The site on this ester cyclase posed a problem of mixed chemistry: a binder had to cover nonpolar side chains displayed on β-strands while accommodating the charged groups beside them, most of them acidic. Burying hydrocarbon is generally favorable, but burying a charge without a partner is costly.

Target sequence: MDTPMGREHDKQVAREYFDAFIRGDRDWWQRNVRPDFRRHDPGLPYEVVGIEGLQHHHDVLLAGVPDLNLPIHDVMEDDGKVLVRLRFRGTHTGEFLGHAPTGGAIDVEVFDLFRLEGGQLVEHWAMVDSLSLLKQLGATSI

Starting minibinder, 66 residues: MDEDEELFEEVEEMIEVMRLFARLARPNKEVRKSLKKQFGGYYEYVKQVPNKELQDEFREAYDELD

In silico complex, binder last:
């Protein structure tokens, strides 16, 4: 560790976030997420604040997409900010954000921007390919 | 009124985030191309926001992804 929380440490925390999120790993969240952590995601009808917000968000996503996986493609860091390019993948088999299950595949690009302080997650911006997601959720007309 | 102010604040946050994305992705042309594609969809909606200054700022930040 070349600095208190180092560039490599911040990237590692950001990488670990996705596996921890899928598992609903509250112990990992307690170590790595600030109590006032906030995820900014304008596509959600609820706020994601702290560990309880993360738990709710996990429960919503996994109810709709129980086989959710989040493969990481790129990780970029600068000065306590980490940008991650990944896929949101799975099968739409449960109700998801107001959409009845389609049984179809979901596979969309996501960019997650994390801000860390002291090696802990304090802020998170999500950008989802919303047009592709809406098509996959059955918003397509015939 | 209050709904317009919330909309403007959301666009301001998006502009700031987009500039951070551009900086972080500066050396990675493929990431910048993908970001530009995604933000391009938002640009069409931002053009309809009743605030010319924000429209111009969004366009300037969007062009930084080039």
């Amino acid at each position: 560790m070349d600095t208190p929380m180092g560039r490599e440490h911040d990237k590692q925390v950001a990488r670990e976030y996705f596996d921890a999120f899928i598992r609903g790993d509250r112990d990992w969240w307690q170590r790595n997420v600030r109590p006032d952590f906030r995820r900014h995601d304008p596509g959600l009808p609820y706020e994601v604040v702290g560990i309880e917000g993360l738990q709710h968000h996990h429960d919503v996503l996994l109810a709709g997409v129980p086989d959710l996986n989040l493969p990481i493609h790129d990780v970029m860091e600068d000065d306590g900010k980490v940008l991650v390019r990944l896929r949101f993948r799975g099968t739409h088999t449960g109700e998801f954000l107001g959409h009845a299950p389609t049984g179809g595949a979901i596979d969309v690009e996501v960019f997650d921007l994390f801000r860390l302080e002291g090696g802990q997650l304090v802020e998170h911006w999500a950008m989802v390919d919303s047009l592709s997601l809406l098509k996959q959720l059955g918003a397509t007309s015939i | 009124m209050d709904e317009d102010e919330e909309l403007f604040e959301e666009v301001e946050e998006m502009i700031e985030v987009m500039r951070l994305f551009a900086r972080l992705a500066r050396p990675n042309k493929e990431v910048r191309k993908s970001l530009k594609k995604q933000f391009g969809g938002y640009y069409e909606y931002v053009k309809q926001v009743p605030n010319k200054e924000l429209q111009d700022e969004f366009r300037e930040a969007y062009d930084e992804l080039d």

The binder used two helices. The first lay against target Leu83, Leu113 and Trp125, and the second against target Phe111 and Met127. Every structure and outcome described here was computed, with no affinity measurement behind it.

## Mutant 1

The predicted effect of M14L/F39Y on affinity was detrimental. In the starting design, binder Met14 had no steady contact, while Phe39 rested on target Met127. The added hydroxyl may have suited that nonpolar neighbor poorly, but the mutant could not be placed reliably enough to tell.

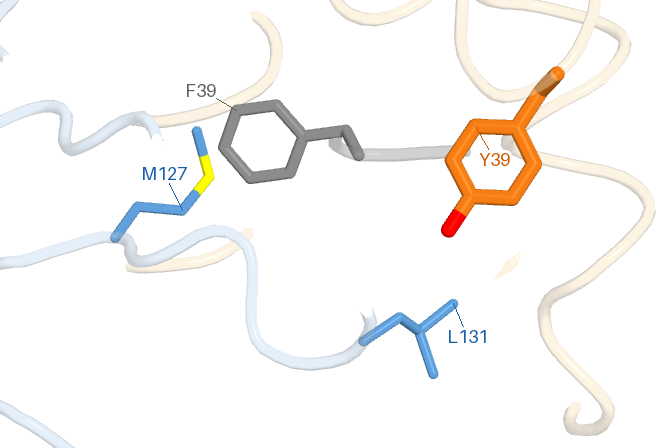
F39Y overlaid on the earlier pose near target Met127 and Leu131, with the old side chain gray, the new one orange and target residues blue. Here and below, any dashes link polar atoms that lie close in one sampled model; the text follows the consensus of the predictions, so the two can differ.

## Mutant 2

E13D/L35F was classified computationally as affinity-reducing. Binder Glu13 had lain against target Trp125, and binder Leu35 against target Phe111. One edit shortened a side chain and the other added bulk; without a dependable structure, neither could be singled out.

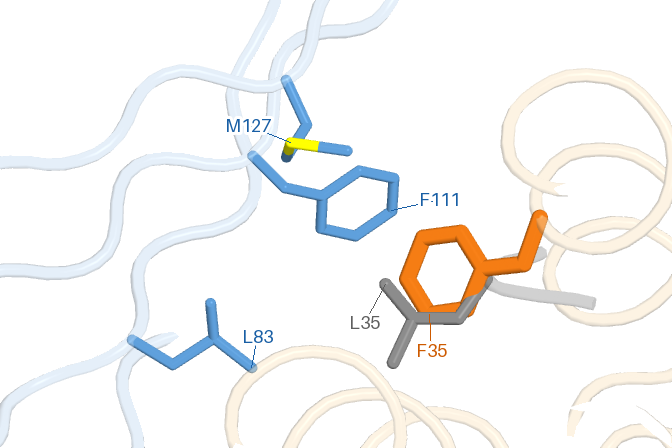
L35F beside target Leu83, Phe111 and Met127.

## Mutant 3

The binder with V31Y/L35Y was expected to bind far less avidly than the current lead. Both original residues touched target Phe111, and Val31 also met target Asp74 and Met76. Two tyrosines plausibly overcrowded this patch, although no trustworthy pose emerged.

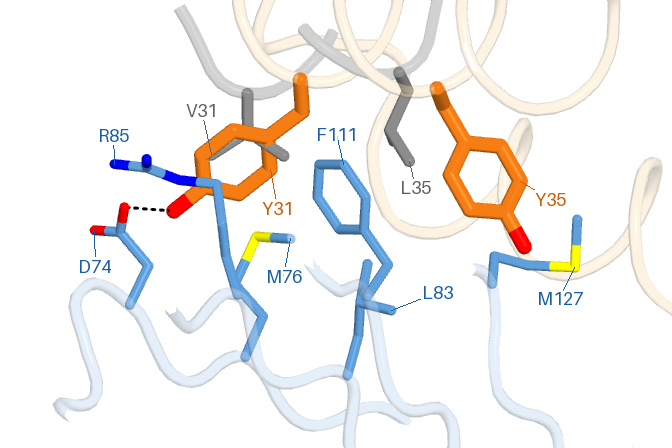
V31Y/L35Y near target Asp74, Met76, Arg85 and Phe111.

## Mutant 4

The modelled effect of L24I/L35Q on affinity was unfavorable. Binder Leu24 had nestled among target Glu77, Asp78, Lys81 and Leu83. The new binding mode was uncertain, but replacing binder Leu35 with an amide may have weakened the nonpolar contact with target Phe111.

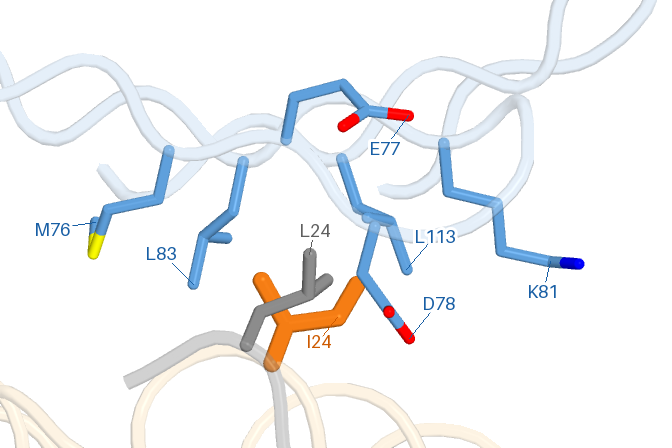
L24I among target Glu77, Asp78, Lys81 and Leu83.

## Mutant 5

F21Y/L24F fell, by prediction, into the affinity-reducing class. Binder Phe21 had covered target Leu83, Leu113 and Met127, sharing the first with binder Leu24. Enlarging both may have exceeded the available room, though the mutant's contacts remained unresolved.

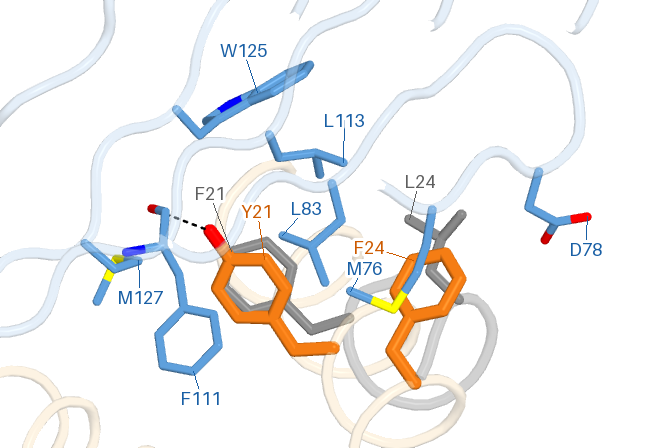
F21Y/L24F facing target Met76, Leu83, Leu113 and Met127.

## Mutant 6

With L20I/Q38V, the binder was expected to bind more avidly than the current lead. Ile20 retained leucine's contacts with target Lys81 and Leu113. Val38 gave up glutamine's hydrogen bond to target Glu109 but stayed against target Phe111, Met127 and Asp129. Nearby, binder Lys37 gained a salt bridge to target Asp129, and binder Tyr42 a hydrogen bond to the backbone of target Val128. The smaller valine may have let the second helix settle, although neither edit was tested alone. Both were carried forward.

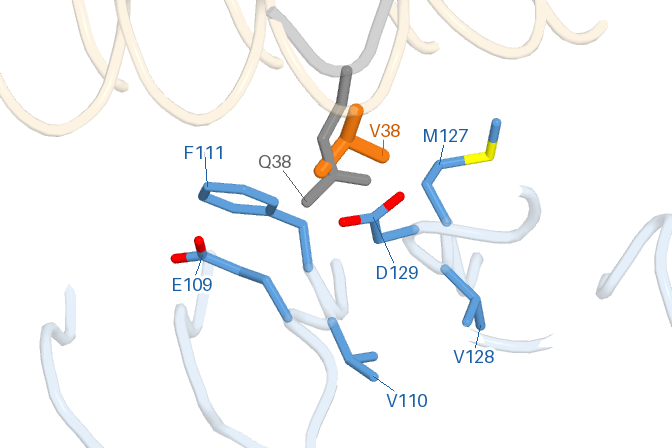
Q38V beside target Glu109, Phe111, Met127 and Asp129.

## Mutant 7

The computed effect of A25G/L35D on affinity was detrimental. Binder Ala25 had only grazed target Met76 and Leu83, and glycine made no lasting contact. Binder Asp35 exchanged packing against target Phe111 for a negative charge near target Glu109, a likely repulsion. The binder shifted, and its Val17 and Ile20 lost their contacts.

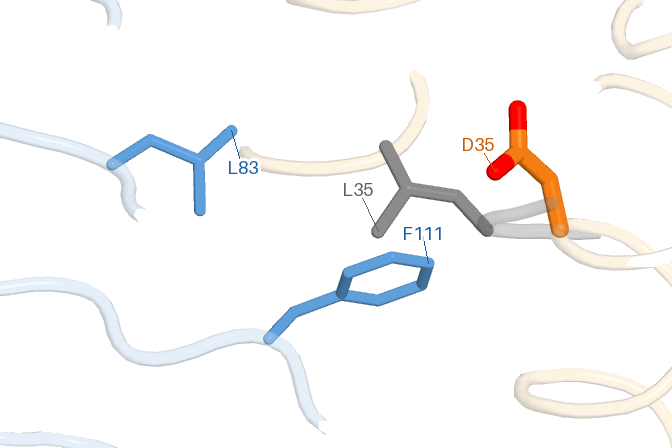
L35D near target Leu83 and Phe111.

## Mutant 8

E13P/F21L was predicted to be affinity-reducing. Binder Pro13 lost glutamate's hydrogen bond to target Trp125, and proline also tends to disrupt helices. Binder Leu21 kept target Leu83 and Leu113 but no longer reached Phe111 or Met127. Either loss could have contributed.

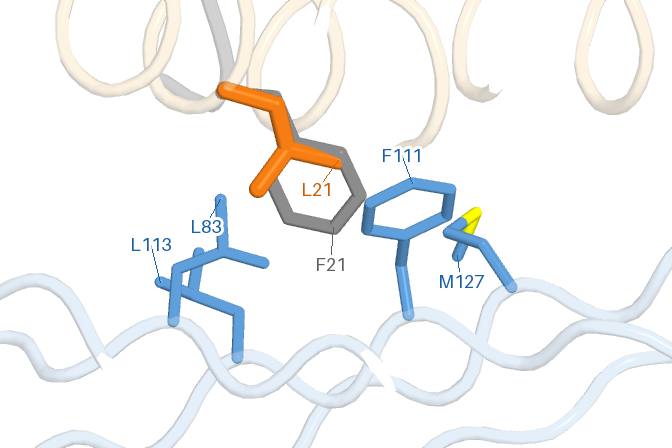
F21L facing target Leu83, Phe111, Leu113 and Met127.

## Mutant 9

The L35Q/V38Y binder was modelled as binding far less avidly than the current lead. Binder Leu35 and Val38 had both covered target Phe111. A polar amide beside a bulky ring probably fitted there poorly, but no credible complex was obtained.

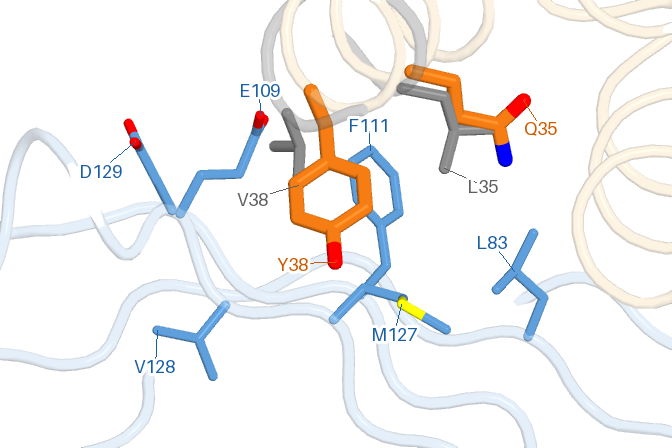
L35Q/V38Y near target Glu109, Phe111, Met127 and Asp129.

## Mutant 10

No appreciable effect on affinity was expected from V31A/L35F. Binder Ala31 kept target Met76 and Phe111 but lost Asp74, which gained a hydrogen bond from binder Asn28. Binder Phe35 still met target Phe111, while binder Val38 no longer did. Shrinking one residue may have made room for the other, since L35F had fared worse alongside E13D. The edits were not retained.

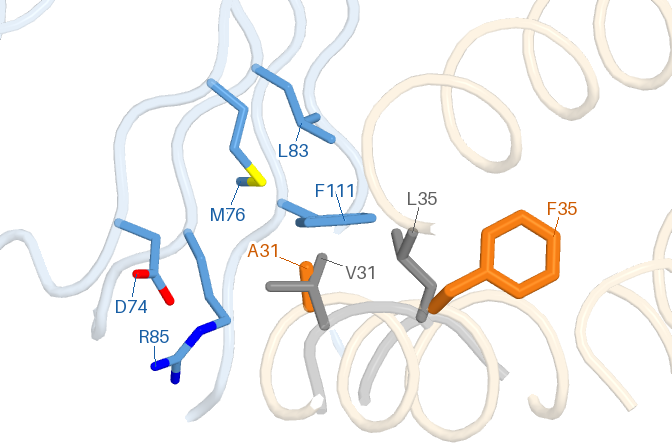
V31A/L35F beside target Asp74, Met76 and Phe111.

## Mutant 11

F21M/L24I was classified computationally as strongly affinity-enhancing. Binder Met21 reached the same target residues as phenylalanine: Leu83, Phe111, Leu113 and Met127. Binder Ile24 traded target Glu77 for Met76 while keeping Asp78 and Leu83. Binder Val38 and Tyr42 picked up target Val128 and Pro42, respectively, although binder Glu13 approached the like-charged target Glu123.

A flexible methionine beside a branched isoleucine may have matched the nonpolar surface more closely. L24I had earlier fared poorly with L35Q, so its own contribution remained unknown. This mutant became the current lead.

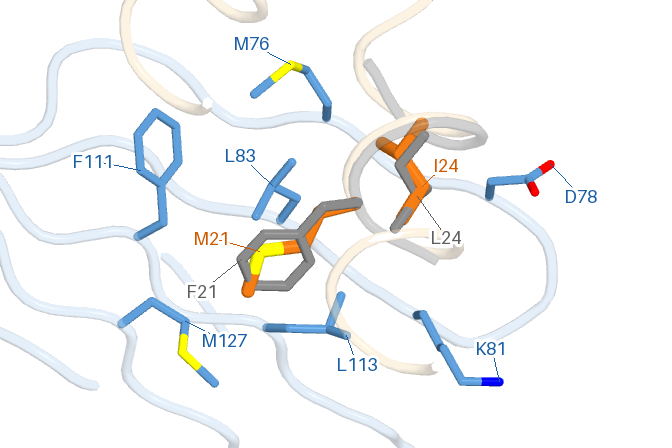
F21M/L24I against target Met76, Leu83, Phe111, Leu113 and Met127.

## Mutant 12

With E13Y/Y42F, binding was predicted to be less avid than for the current lead. Binder Tyr13 removed the charge near target Glu123, touched target His40, Pro42 and Trp125, and hydrogen-bonded to the His40 backbone instead of Trp125. Binder Phe42 lost target Pro42 and the bond to the Val128 backbone, while binder Lys37 lost its bond to target Ser132. The losses apparently outweighed the gains.

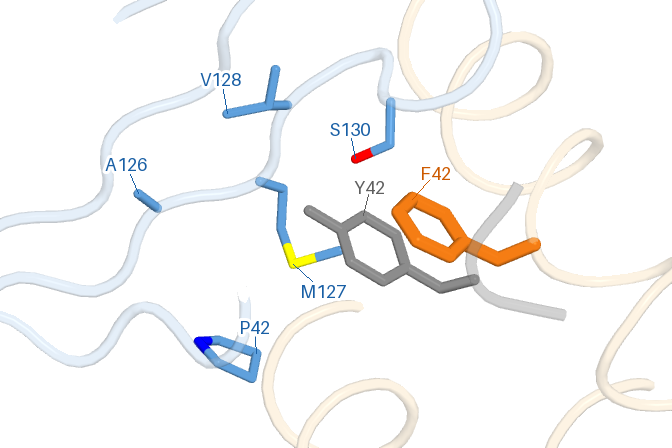
Y42F near target Pro42, Met127 and Val128.

## Mutant 13

The expected effect of M14Q/K37D on affinity was adverse. Binder Met14 had by now settled against target Pro42 and Met127, which glutamine merely brushed. Binder Asp37 forfeited lysine's salt bridge to target Asp129 and hydrogen bond to Ser132, and binder Tyr42 lost its backbone partner. Poorer packing and charge reversal were both plausible causes.

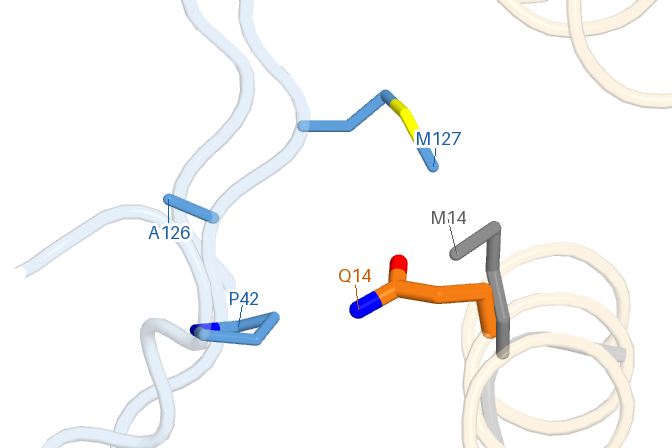
M14Q beside target Pro42, Ala126 and Met127.

## Mutant 14

E10T/Y42F was modelled as affinity-reducing. Binder Thr10 reached target Pro42, whereas glutamate had held no steady contact. Binder Phe42 kept target Pro42 and Met127 but could not hydrogen-bond to Val128, and binder Lys37 again lost target Ser132. This suggested that the hydroxyl helped position the second helix.

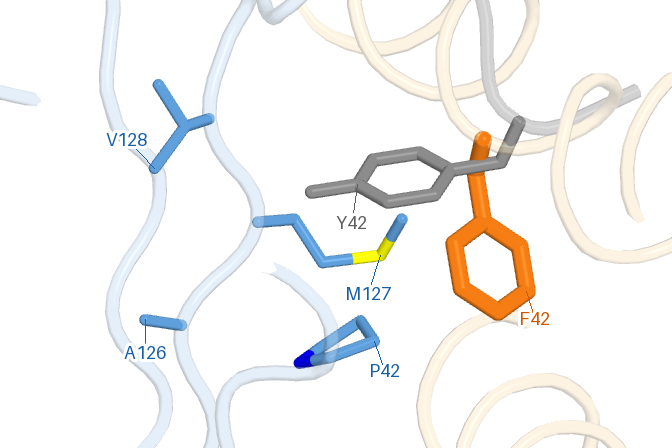
Y42F with target Pro42, Ala126, Met127 and Val128.

## Mutant 15

The E13N/Y42F binder was expected to bind about as avidly as the current lead, which stayed in place. Binder Asn13 gave up target Trp125 but also shed the charge near Glu123. Binder Phe42 kept the ring's packing without the bond to target Val128. Relieved repulsion might have offset these losses, but E13Y had removed that charge too, so the contacts did not fully explain the result.

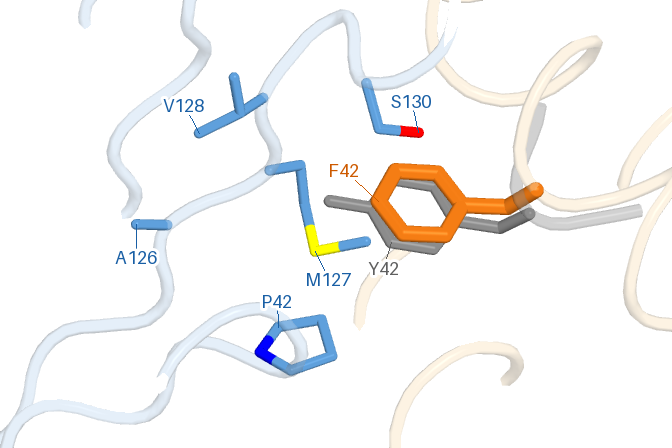
Y42F alongside target Pro42, Met127, Val128 and Ser130.

## Mutant 16

Essentially no effect on affinity was predicted for R23F/S34I. Binder Phe23 replaced a salt bridge to target Asp78 with simple packing. Binder Ile34 lost serine's hydrogen bond to target Glu109 but lay against target Arg85, Glu109 and Phe111. Added surface contact may have balanced the lost polar interactions, and neither edit was kept.

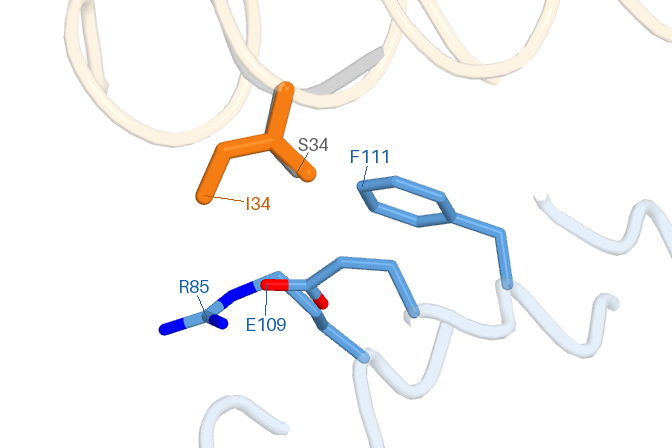
S34I beside target Arg85, Glu109 and Phe111.

## What the target favored

The best design overall was mutant 11, carrying L20I/F21M/L24I/Q38V, with predicted binding far better than that of the starting design.

Final sequence: MDEDEELFEEVEEMIEVMRIMARIARPNKEVRKSLKKVFGGYYEYVKQVPNKELQDEFREAYDELD

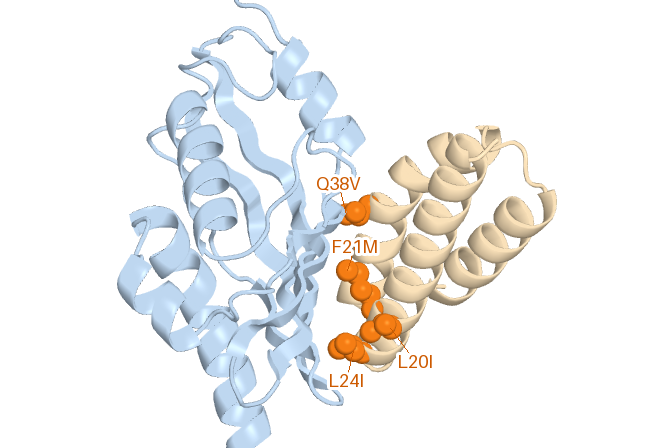
The final complex, with the target pale blue, the binder pale orange and the side chains changed by L20I/F21M/L24I/Q38V as orange spheres.

The predictions favored moderately sized nonpolar side chains over target Met76, Leu83, Phe111, Leu113 and Met127. On the binder, these were Ile20, Met21 and Ile24 in the first helix and Val31, Leu35 and Val38 in the second, flanked by Met14, Val17 and Phe39. At the edge, they favored a positive charge at binder position 37 for target Asp129 and, less firmly, tyrosine at 42 for the backbone of target Val128. Binder positions 23 and 34 accepted either polar bonding or packing.

The predictions disfavored polar or acidic residues at binder position 35, paired enlargement at 21 and 24 or at 31 and 35, and mutants that put proline or glycine into the first helix. Because the edits always came in pairs, each of these single-position preferences remained an inference.